# Redesigning a minibinder against HadC

The starting design was an 88-residue minibinder that laid its strands against a largely nonpolar helical patch on HadC, a (3R)-hydroxyacyl-ACP dehydratase subunit from Dermatophilus congolensis. One of its loops reached a neighboring target strand.

Target sequence: MSSLAALEGQSWPSAAPFEVGREHVRAFARVVGASASVHFDVQAARSAGFEDLVAPVTFVATVAQQSEWLLWGDPQVGIDFHRVVHGEERIEIVRPIVAGDVLSAGLLIERVREVRGNTMLTTRTDLSGADGVRLASVWSMIVVRADEVEGNS

Starting binder: MSALERFVERIRRFDGVDAEAEEFPLGLVRVTVDLRAGQVREIRSFVTRESEFPVLAIVREDDGGFVNARRFPPDERLPIIVVLRRPQ

In silico complex, binder last:
């Protein structure tokens, strides 16, 4: 029996909040090539009705990745990184993330399915603000491939 | 050759794939990968396994959005950006 099936329904809360800085937003916008002025110019963001710089939507993936590190680093989970294949991501935004947000993330393994000897995990990471209100969710399809070789190195 | 340069060279070995790396402030690295949409899953898997640096995001090059390669014909060119973070 695969121990991965037992993971369905388990969750990992964030150990520490992630604080969104202006330079984090600008740097991410530059590196991904997002060009809208609301990512770079505080006055443009405020004129558009936001409190501060608006993070590109894909910024939420960086926060969700930190939650996934807690999953991958948990010895009770025991997933070999070398067998992991990331599939598609889906995102739902309740409101845009802005500089000054303090985010908490919780990861839930929503579904575990076995497909042709591989295990498919669907994870959901919910991002919440300081008041506990959900701001966004990121779904990730993760495939753990079957181990064909008994190598531990 | 640096770990980043070796990584980029390995990406370039995929059929019809090209890649370039550029360093950005705050330890961010932009690896632009020019590939066909049908190759995205394979490249995503390779990058996740083989990068010596954390992979923060994989986005479309044209707008920084989510890739979702299934929306595209598999032979269509769909340049992506792999965002890495080097330790500070």
């Amino acid at each position: 029996m695969s121990s991965l099936a037992a993971l369905e329904g388990q969750s990992w809360p964030s150990a520490a909040p992630f604080e969104v800085g202006r330079e984090h937003v600008r740097a991410f916008a530059r590196v991904v090539g997002a060009s809208a002025s609301v990512h770079f110019d505080v006055q443009a963001a405020r004129s558009a009705g936001f409190e501060d710089l608006v993070a590109p939507v894909t910024f939420v993936a960086t926060v969700a990745q930190q939650s996934e590190w807690l999953l991958w680093g948990d010895p009770q989970v025991g997933i070999d990184f070398h067998r992991v294949v990331h599939g598609e991501e889906r995102i739902e935004i309740v409101r845009p993330i802005v500089a000054g947000d303090v985010l908490s993330a919780g990861l839930l393994i929503e579904r575990v399915r076995e497909v042709r000897g591989n295990t498919m995990l669907t994870t959901r990471t919910d991002l919440s603000g300081a008041d506990g209100v959900r701001l966004a969710s990121v779904w990730s399809m993760i495939v753990v491939r079957a181990d064909e070789v008994e190598g531990n190195s | 050759m640096s770990a980043l340069e070796r990584f980029v060279e390995r990406i370039r070995r995929f059929d019809g794939v090209d890649a370039e790396a550029e360093e950005f402030p705050l330890g961010l690295v932009r690896v632009t990968v020019d590939l066909r949409a049908g190759q995205v899953r394979e490249i995503r898997s390779f990058v996740t396994r083989e990068s010596e640096f954390p992979v923060l995001a994989i986005v479309r090059e044209d707008d920084g959005g989510f890739v979702n390669a299934r929306r595209f014909p598999p032979d269509e060119r769909l340049p992506i950006i792999v965002v890495l973070r080097r330790p500070q």

All structures and binding effects here were computed, and none was measured. Each round changed the incumbent, the best design so far. Residues belong to the binder unless labeled as the target's.

## Round 1: R44V+F66Y

R44V+F66Y made predicted binding much weaker. Helix residue R44 had only grazed target H86, while loop residue F66 had rested against target V57, T58 and I91. Tyrosine's hydroxyl may have suited that nonpolar spot poorly, but the variant gave no reliable pose to inspect.

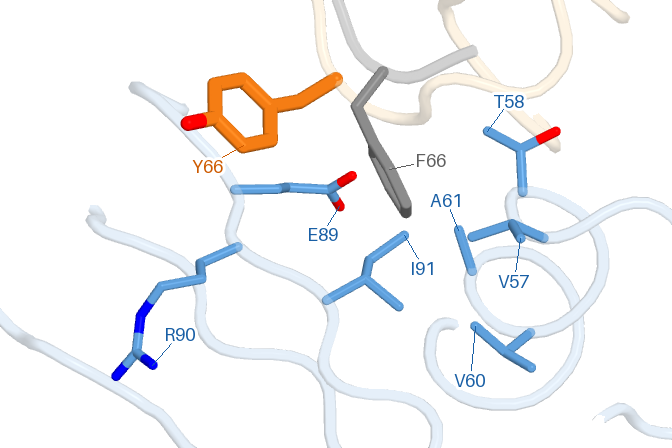
F66Y near target V57, T58 and I91, with the old side chain gray, the new one orange and target residues blue. In every panel, a dashed line is a polar contact in that particular model; some don't hold up in repeat predictions, and the text doesn't count them.

## Round 2: P25G+V59L+F66Q

The P25G+V59L+F66Q variant's modelled binding fell far short of the incumbent's. Q66 still touched target I91 and, like N68, formed a hydrogen bond to the backbone of target E89. L59 retained valine's contacts with target V32 and T58, and G25 merely brushed target A27. However, A57 left target F28, and R70 lost its salt bridge to target E88. The larger leucine may have crowded the strand against the target.

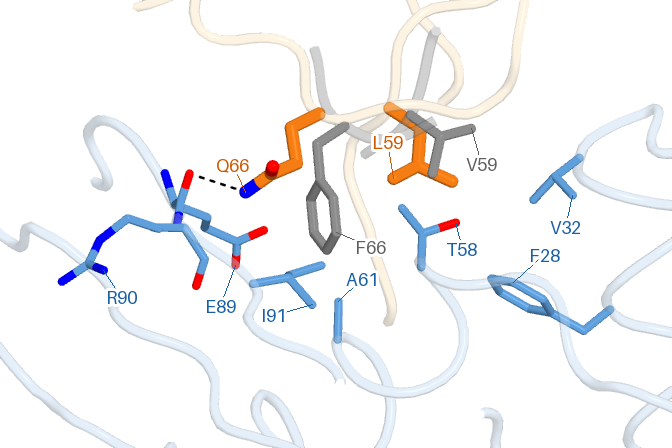
F66Q and V59L beside target V32, T58, E89 and I91.

## Round 3: P25D+V83P

With P25D+V83P, predicted recognition was far poorer than the incumbent's, and no trustworthy pose emerged. P25 had made no consistent contact, whereas strand residue V83 had leaned on target V31. Proline lacks a backbone NH, so a disrupted strand was a plausible cause.

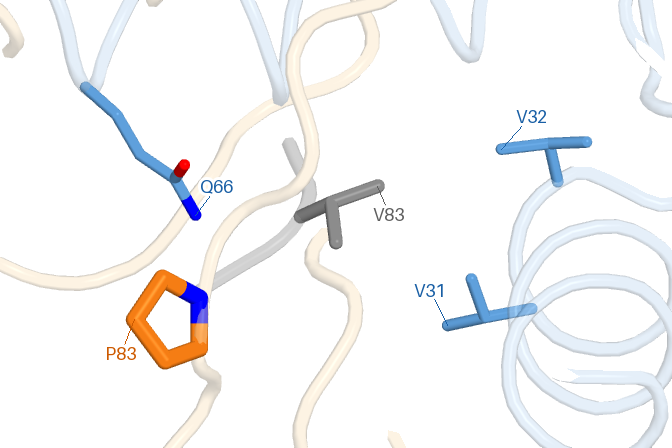
V83P near target V31 and V32, with the variant overlaid on the earlier pose.

## Round 4: F7L+F66E

F7L+F66E made predicted binding stronger, and both changes carried forward. Helix position 7 stayed out of the interface. E66 gave up phenylalanine's contacts with target V57 and T58, but still packed against target I91 and now hydrogen-bonded to its backbone. Pairing a carboxylate with a strand NH may have outweighed losing the R70 salt bridge, though F7L could have contributed through the fold.

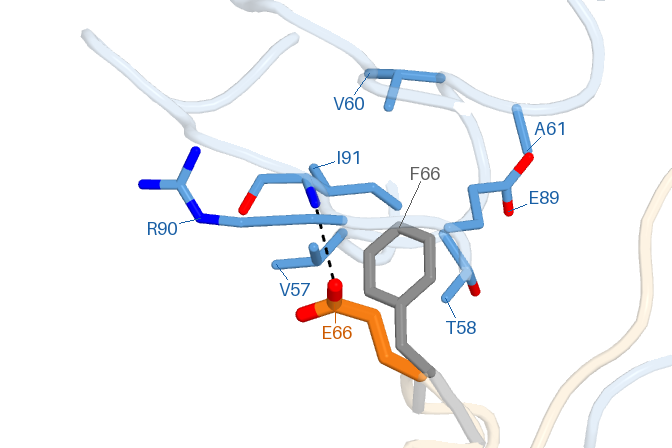
F66E beside target V57, T58 and I91.

## Round 5: L26R+L56I

The L26R+L56I variant's computed binding roughly paralleled the incumbent's, so it was not adopted. In the loop, R26 retained leucine's contact with target E23 but dropped target A27. Strand residue I56 packed against target T62 as leucine had, and added a main-chain hydrogen bond to it. These small differences may have offset each other.

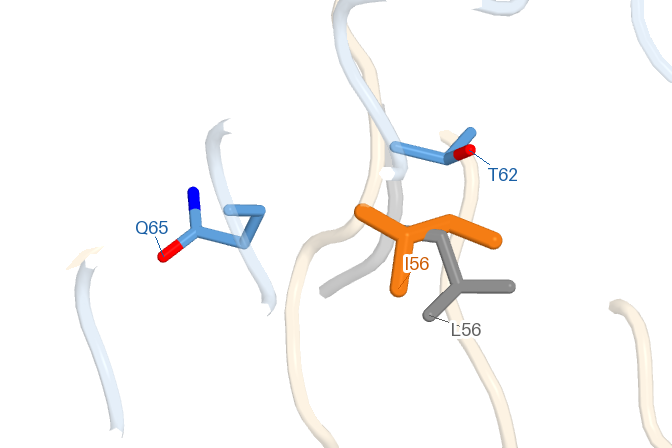
L56I beside target T62 and Q65.

## Round 6: F24Y+L28I

With F24Y+L28I, modelled recognition was much poorer. Y24 touched target R30 and V31 just as phenylalanine had, while I28 retained target V31 but lost target A27. The size of the drop suggested that these strand positions were sensitive to shape or polarity, though neither change was tested alone.

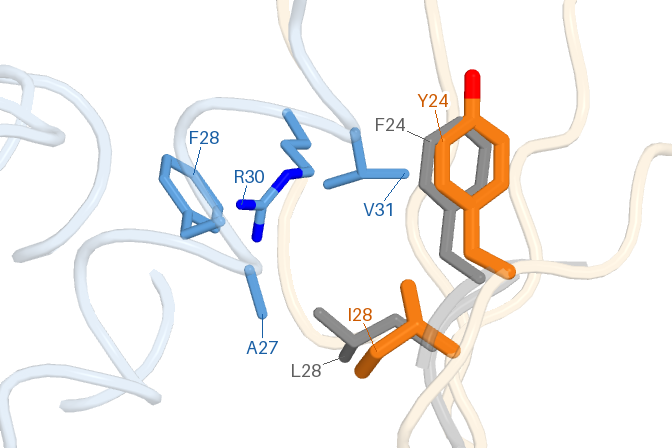
F24Y and L28I against target A27, R30 and V31.

## Round 7: V40L+T48F+E66F

V40L+T48F+E66F made predicted binding weaker. On the helix, position 40 stayed clear of the target, and F48 touched target H86 as threonine had. Restoring F66 gave packing against target T58 and I91 but removed the hydrogen bond to the latter's backbone, the likeliest source of the loss.

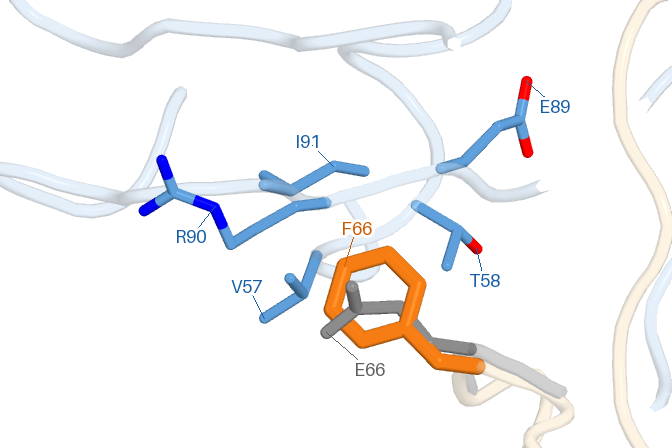
E66F beside target T58 and I91.

## Round 8: R44Q+A57G+E66D

The R44Q+A57G+E66D variant's computed binding greatly underperformed the incumbent's. Q44 still touched target H86, but G57 lacked the methyl that had met target F28. D66, shorter than glutamate, lost target I91 and sat against the like-charged target E89. The binder shifted, bringing T48 and V55 onto target W69 while L56 left target T62 and G64 lost its hydrogen bond to target T58. Lost packing and charge repulsion probably both contributed.

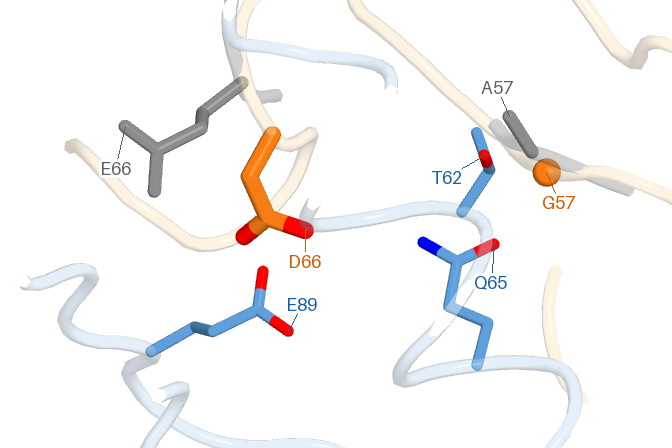
E66D and A57G near target T62, Q65 and E89, with the old binder overlaid on the new pose.

## Round 9: D34E+T48F+V59A

With D34E+T48F+V59A, predicted recognition improved over the incumbent's, and all three changes carried forward. Strand position 34 remained outside the interface, F48 took over threonine's contact with target H86, and A59 still met target V32 and T58. New main-chain hydrogen bonds joined L56 to target T62 and D62 to target V32, and R44 settled against target E89. The smaller alanine may have let the backbones approach, although its effect was not isolated.

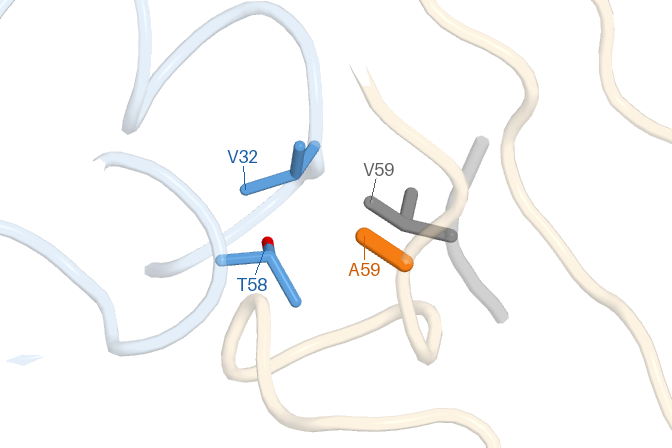
V59A beside target V32 and T58.

## Round 10: F24W+F48N

F24W+F48N made modelled binding far weaker. W24 still met target R30 and V31, and N48 still met target H86. Elsewhere, P54 picked up target W69, but R44 stopped packing against target E89, and hydrogen bonds from binder R30 and S45 to the backbones of target R30 and H86 disappeared. A bulkier ring at 24 or a smaller, polar residue at 48 could have unseated these neighbors.

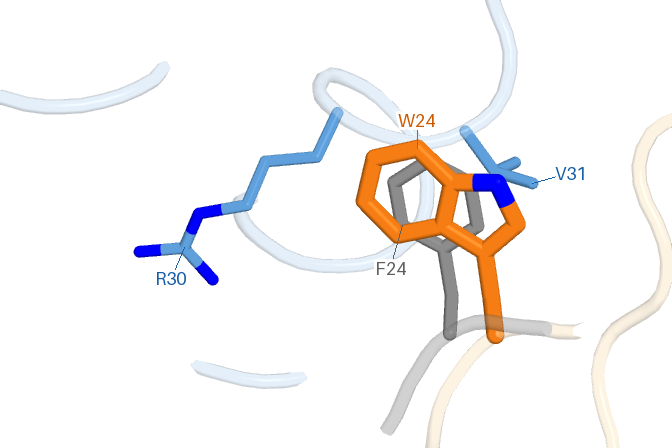
F24W against target R30 and V31.

## Round 11: F48Q+G64M

The F48Q+G64M variant's predicted binding trailed the incumbent's by a wide margin. Q48 stayed on target H86 and added a hydrogen bond to it. However, the G64 backbone had hydrogen-bonded to target T58, and M64 made no lasting contact. R44, L56 and A59 also lost interactions. The loop probably needed glycine's small size or flexibility to lie close.

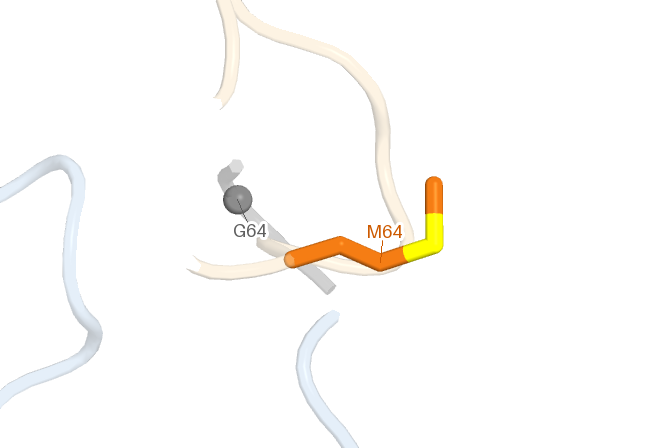
G64M, with the old binder overlaid on the new pose and no target residue near enough to draw.

## Round 12: F24H+F48M+I81L

With F24H+F48M+I81L, computed recognition was poorer than the incumbent's. M48 preserved the contact with target H86, and strand residue L81 preserved that with target V32. H24 held target V31 but lost target R30, suggesting that the smaller, more polar ring covered this patch less well.

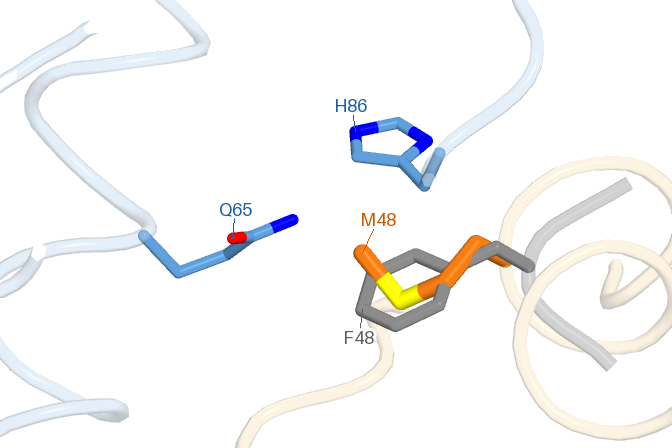
F48M beside target Q65 and H86.

## Round 13: R44I+R60Q+D62N

R44I+R60Q+D62N made predicted binding weaker. R44 had formed a salt bridge with target E89 and a hydrogen bond to the backbone of target G87. Short, nonpolar isoleucine made neither, which probably explained the decline. In the loop, Q60 still only grazed target V32, and N62 retained the main-chain bond to it.

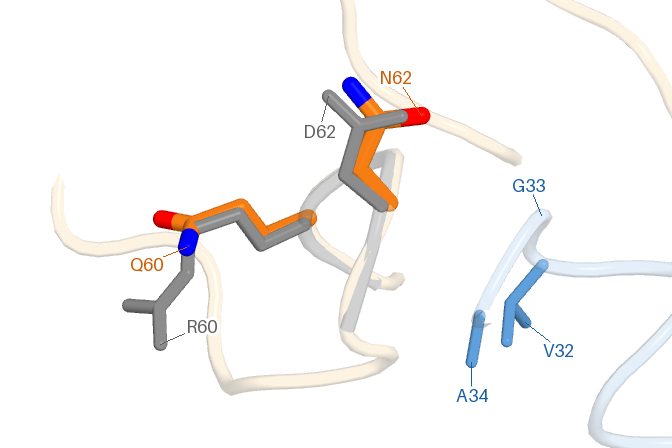
D62N and R60Q near target V32, G33 and A34.

## Round 14: P25D+E66H+R70K

The P25D+E66H+R70K variant's modelled binding about matched the incumbent's, which stayed in place. D25 only brushed target R30, and K70 lost arginine's salt bridge to target E88. H66 still packed against target I91, but moved its hydrogen bond to the backbone of target E89 and packed there too, perhaps compensating. The tolerance of P25D here pointed toward V83P as the problem in round 3.

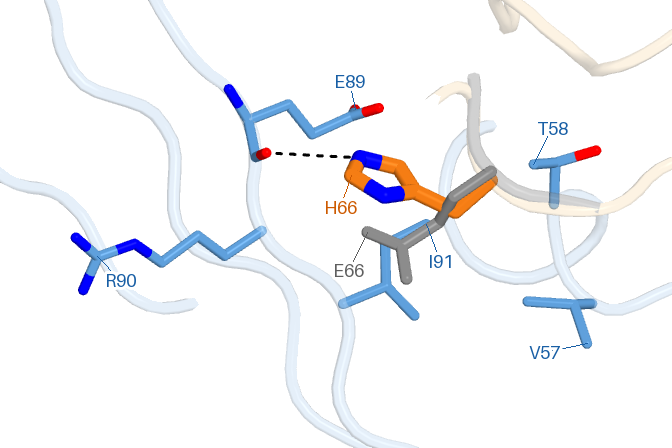
E66H beside target E89 and I91.

## Round 15: D63E+G64H

With D63E+G64H, predicted recognition was far poorer. E63 lost aspartate's faint contacts with target A34 and P56. H64 packed against target A34 and made main-chain bonds to target V57 and T58, yet A59 and D62 both lost their hold on target V32. Again, a side chain at 64 seemed to disturb the surrounding loop.

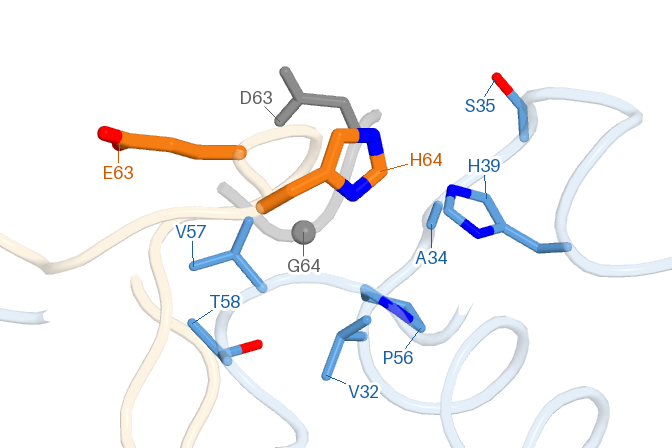
G64H and D63E near target V32, A34, P56, V57 and T58.

## The final design

The best design came from round 9 and carried F7L+D34E+T48F+V59A+F66E. Its predicted binding was far better than the starting design's, with a confidently modelled interface.

Final binder: MSALERLVERIRRFDGVDAEAEEFPLGLVRVTVELRAGQVREIRSFVFRESEFPVLAIAREDDGGEVNARRFPPDERLPIIVVLRRPQ

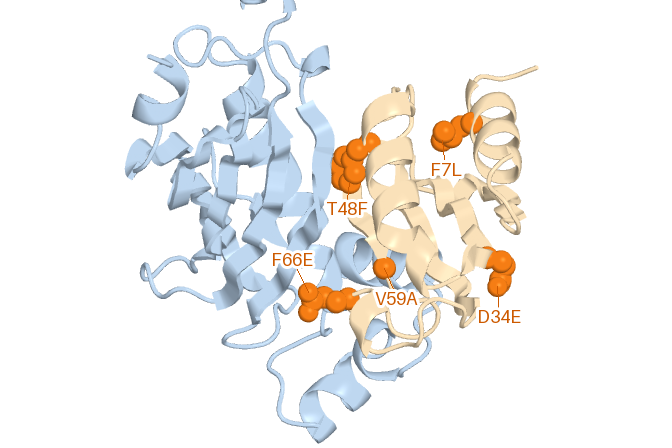
The final complex, with the target pale blue, the binder pale orange and changed side chains as orange spheres.

## What the target wants

The predictions favored nonpolar cover over target A27, F28, V31 and V32, supplied by F24, L28, A57, A59, I81 and V83. They also favored a close backbone approach, with small residues at 57 and 59 and glycine at 64, and main-chain bonds from L56, D62 and G64 to target T62, V32 and T58.

Along the target strand, the preferred arrangement put R44 against target E89, F48 on target H86 and R70 by target E88, though that last salt bridge looked dispensable. Position 66 did best with a polar side chain able to reach the target backbone while packing against target I91. Glutamate and histidine both served, although glutamine made similar contacts in a variant that fared poorly.

Because changes always came in groups, individual assignments remain inferences. The predictions argued against replacing F24 or G64, putting proline at 83, making 44 short and nonpolar, or placing aspartate at 66 beside target E89.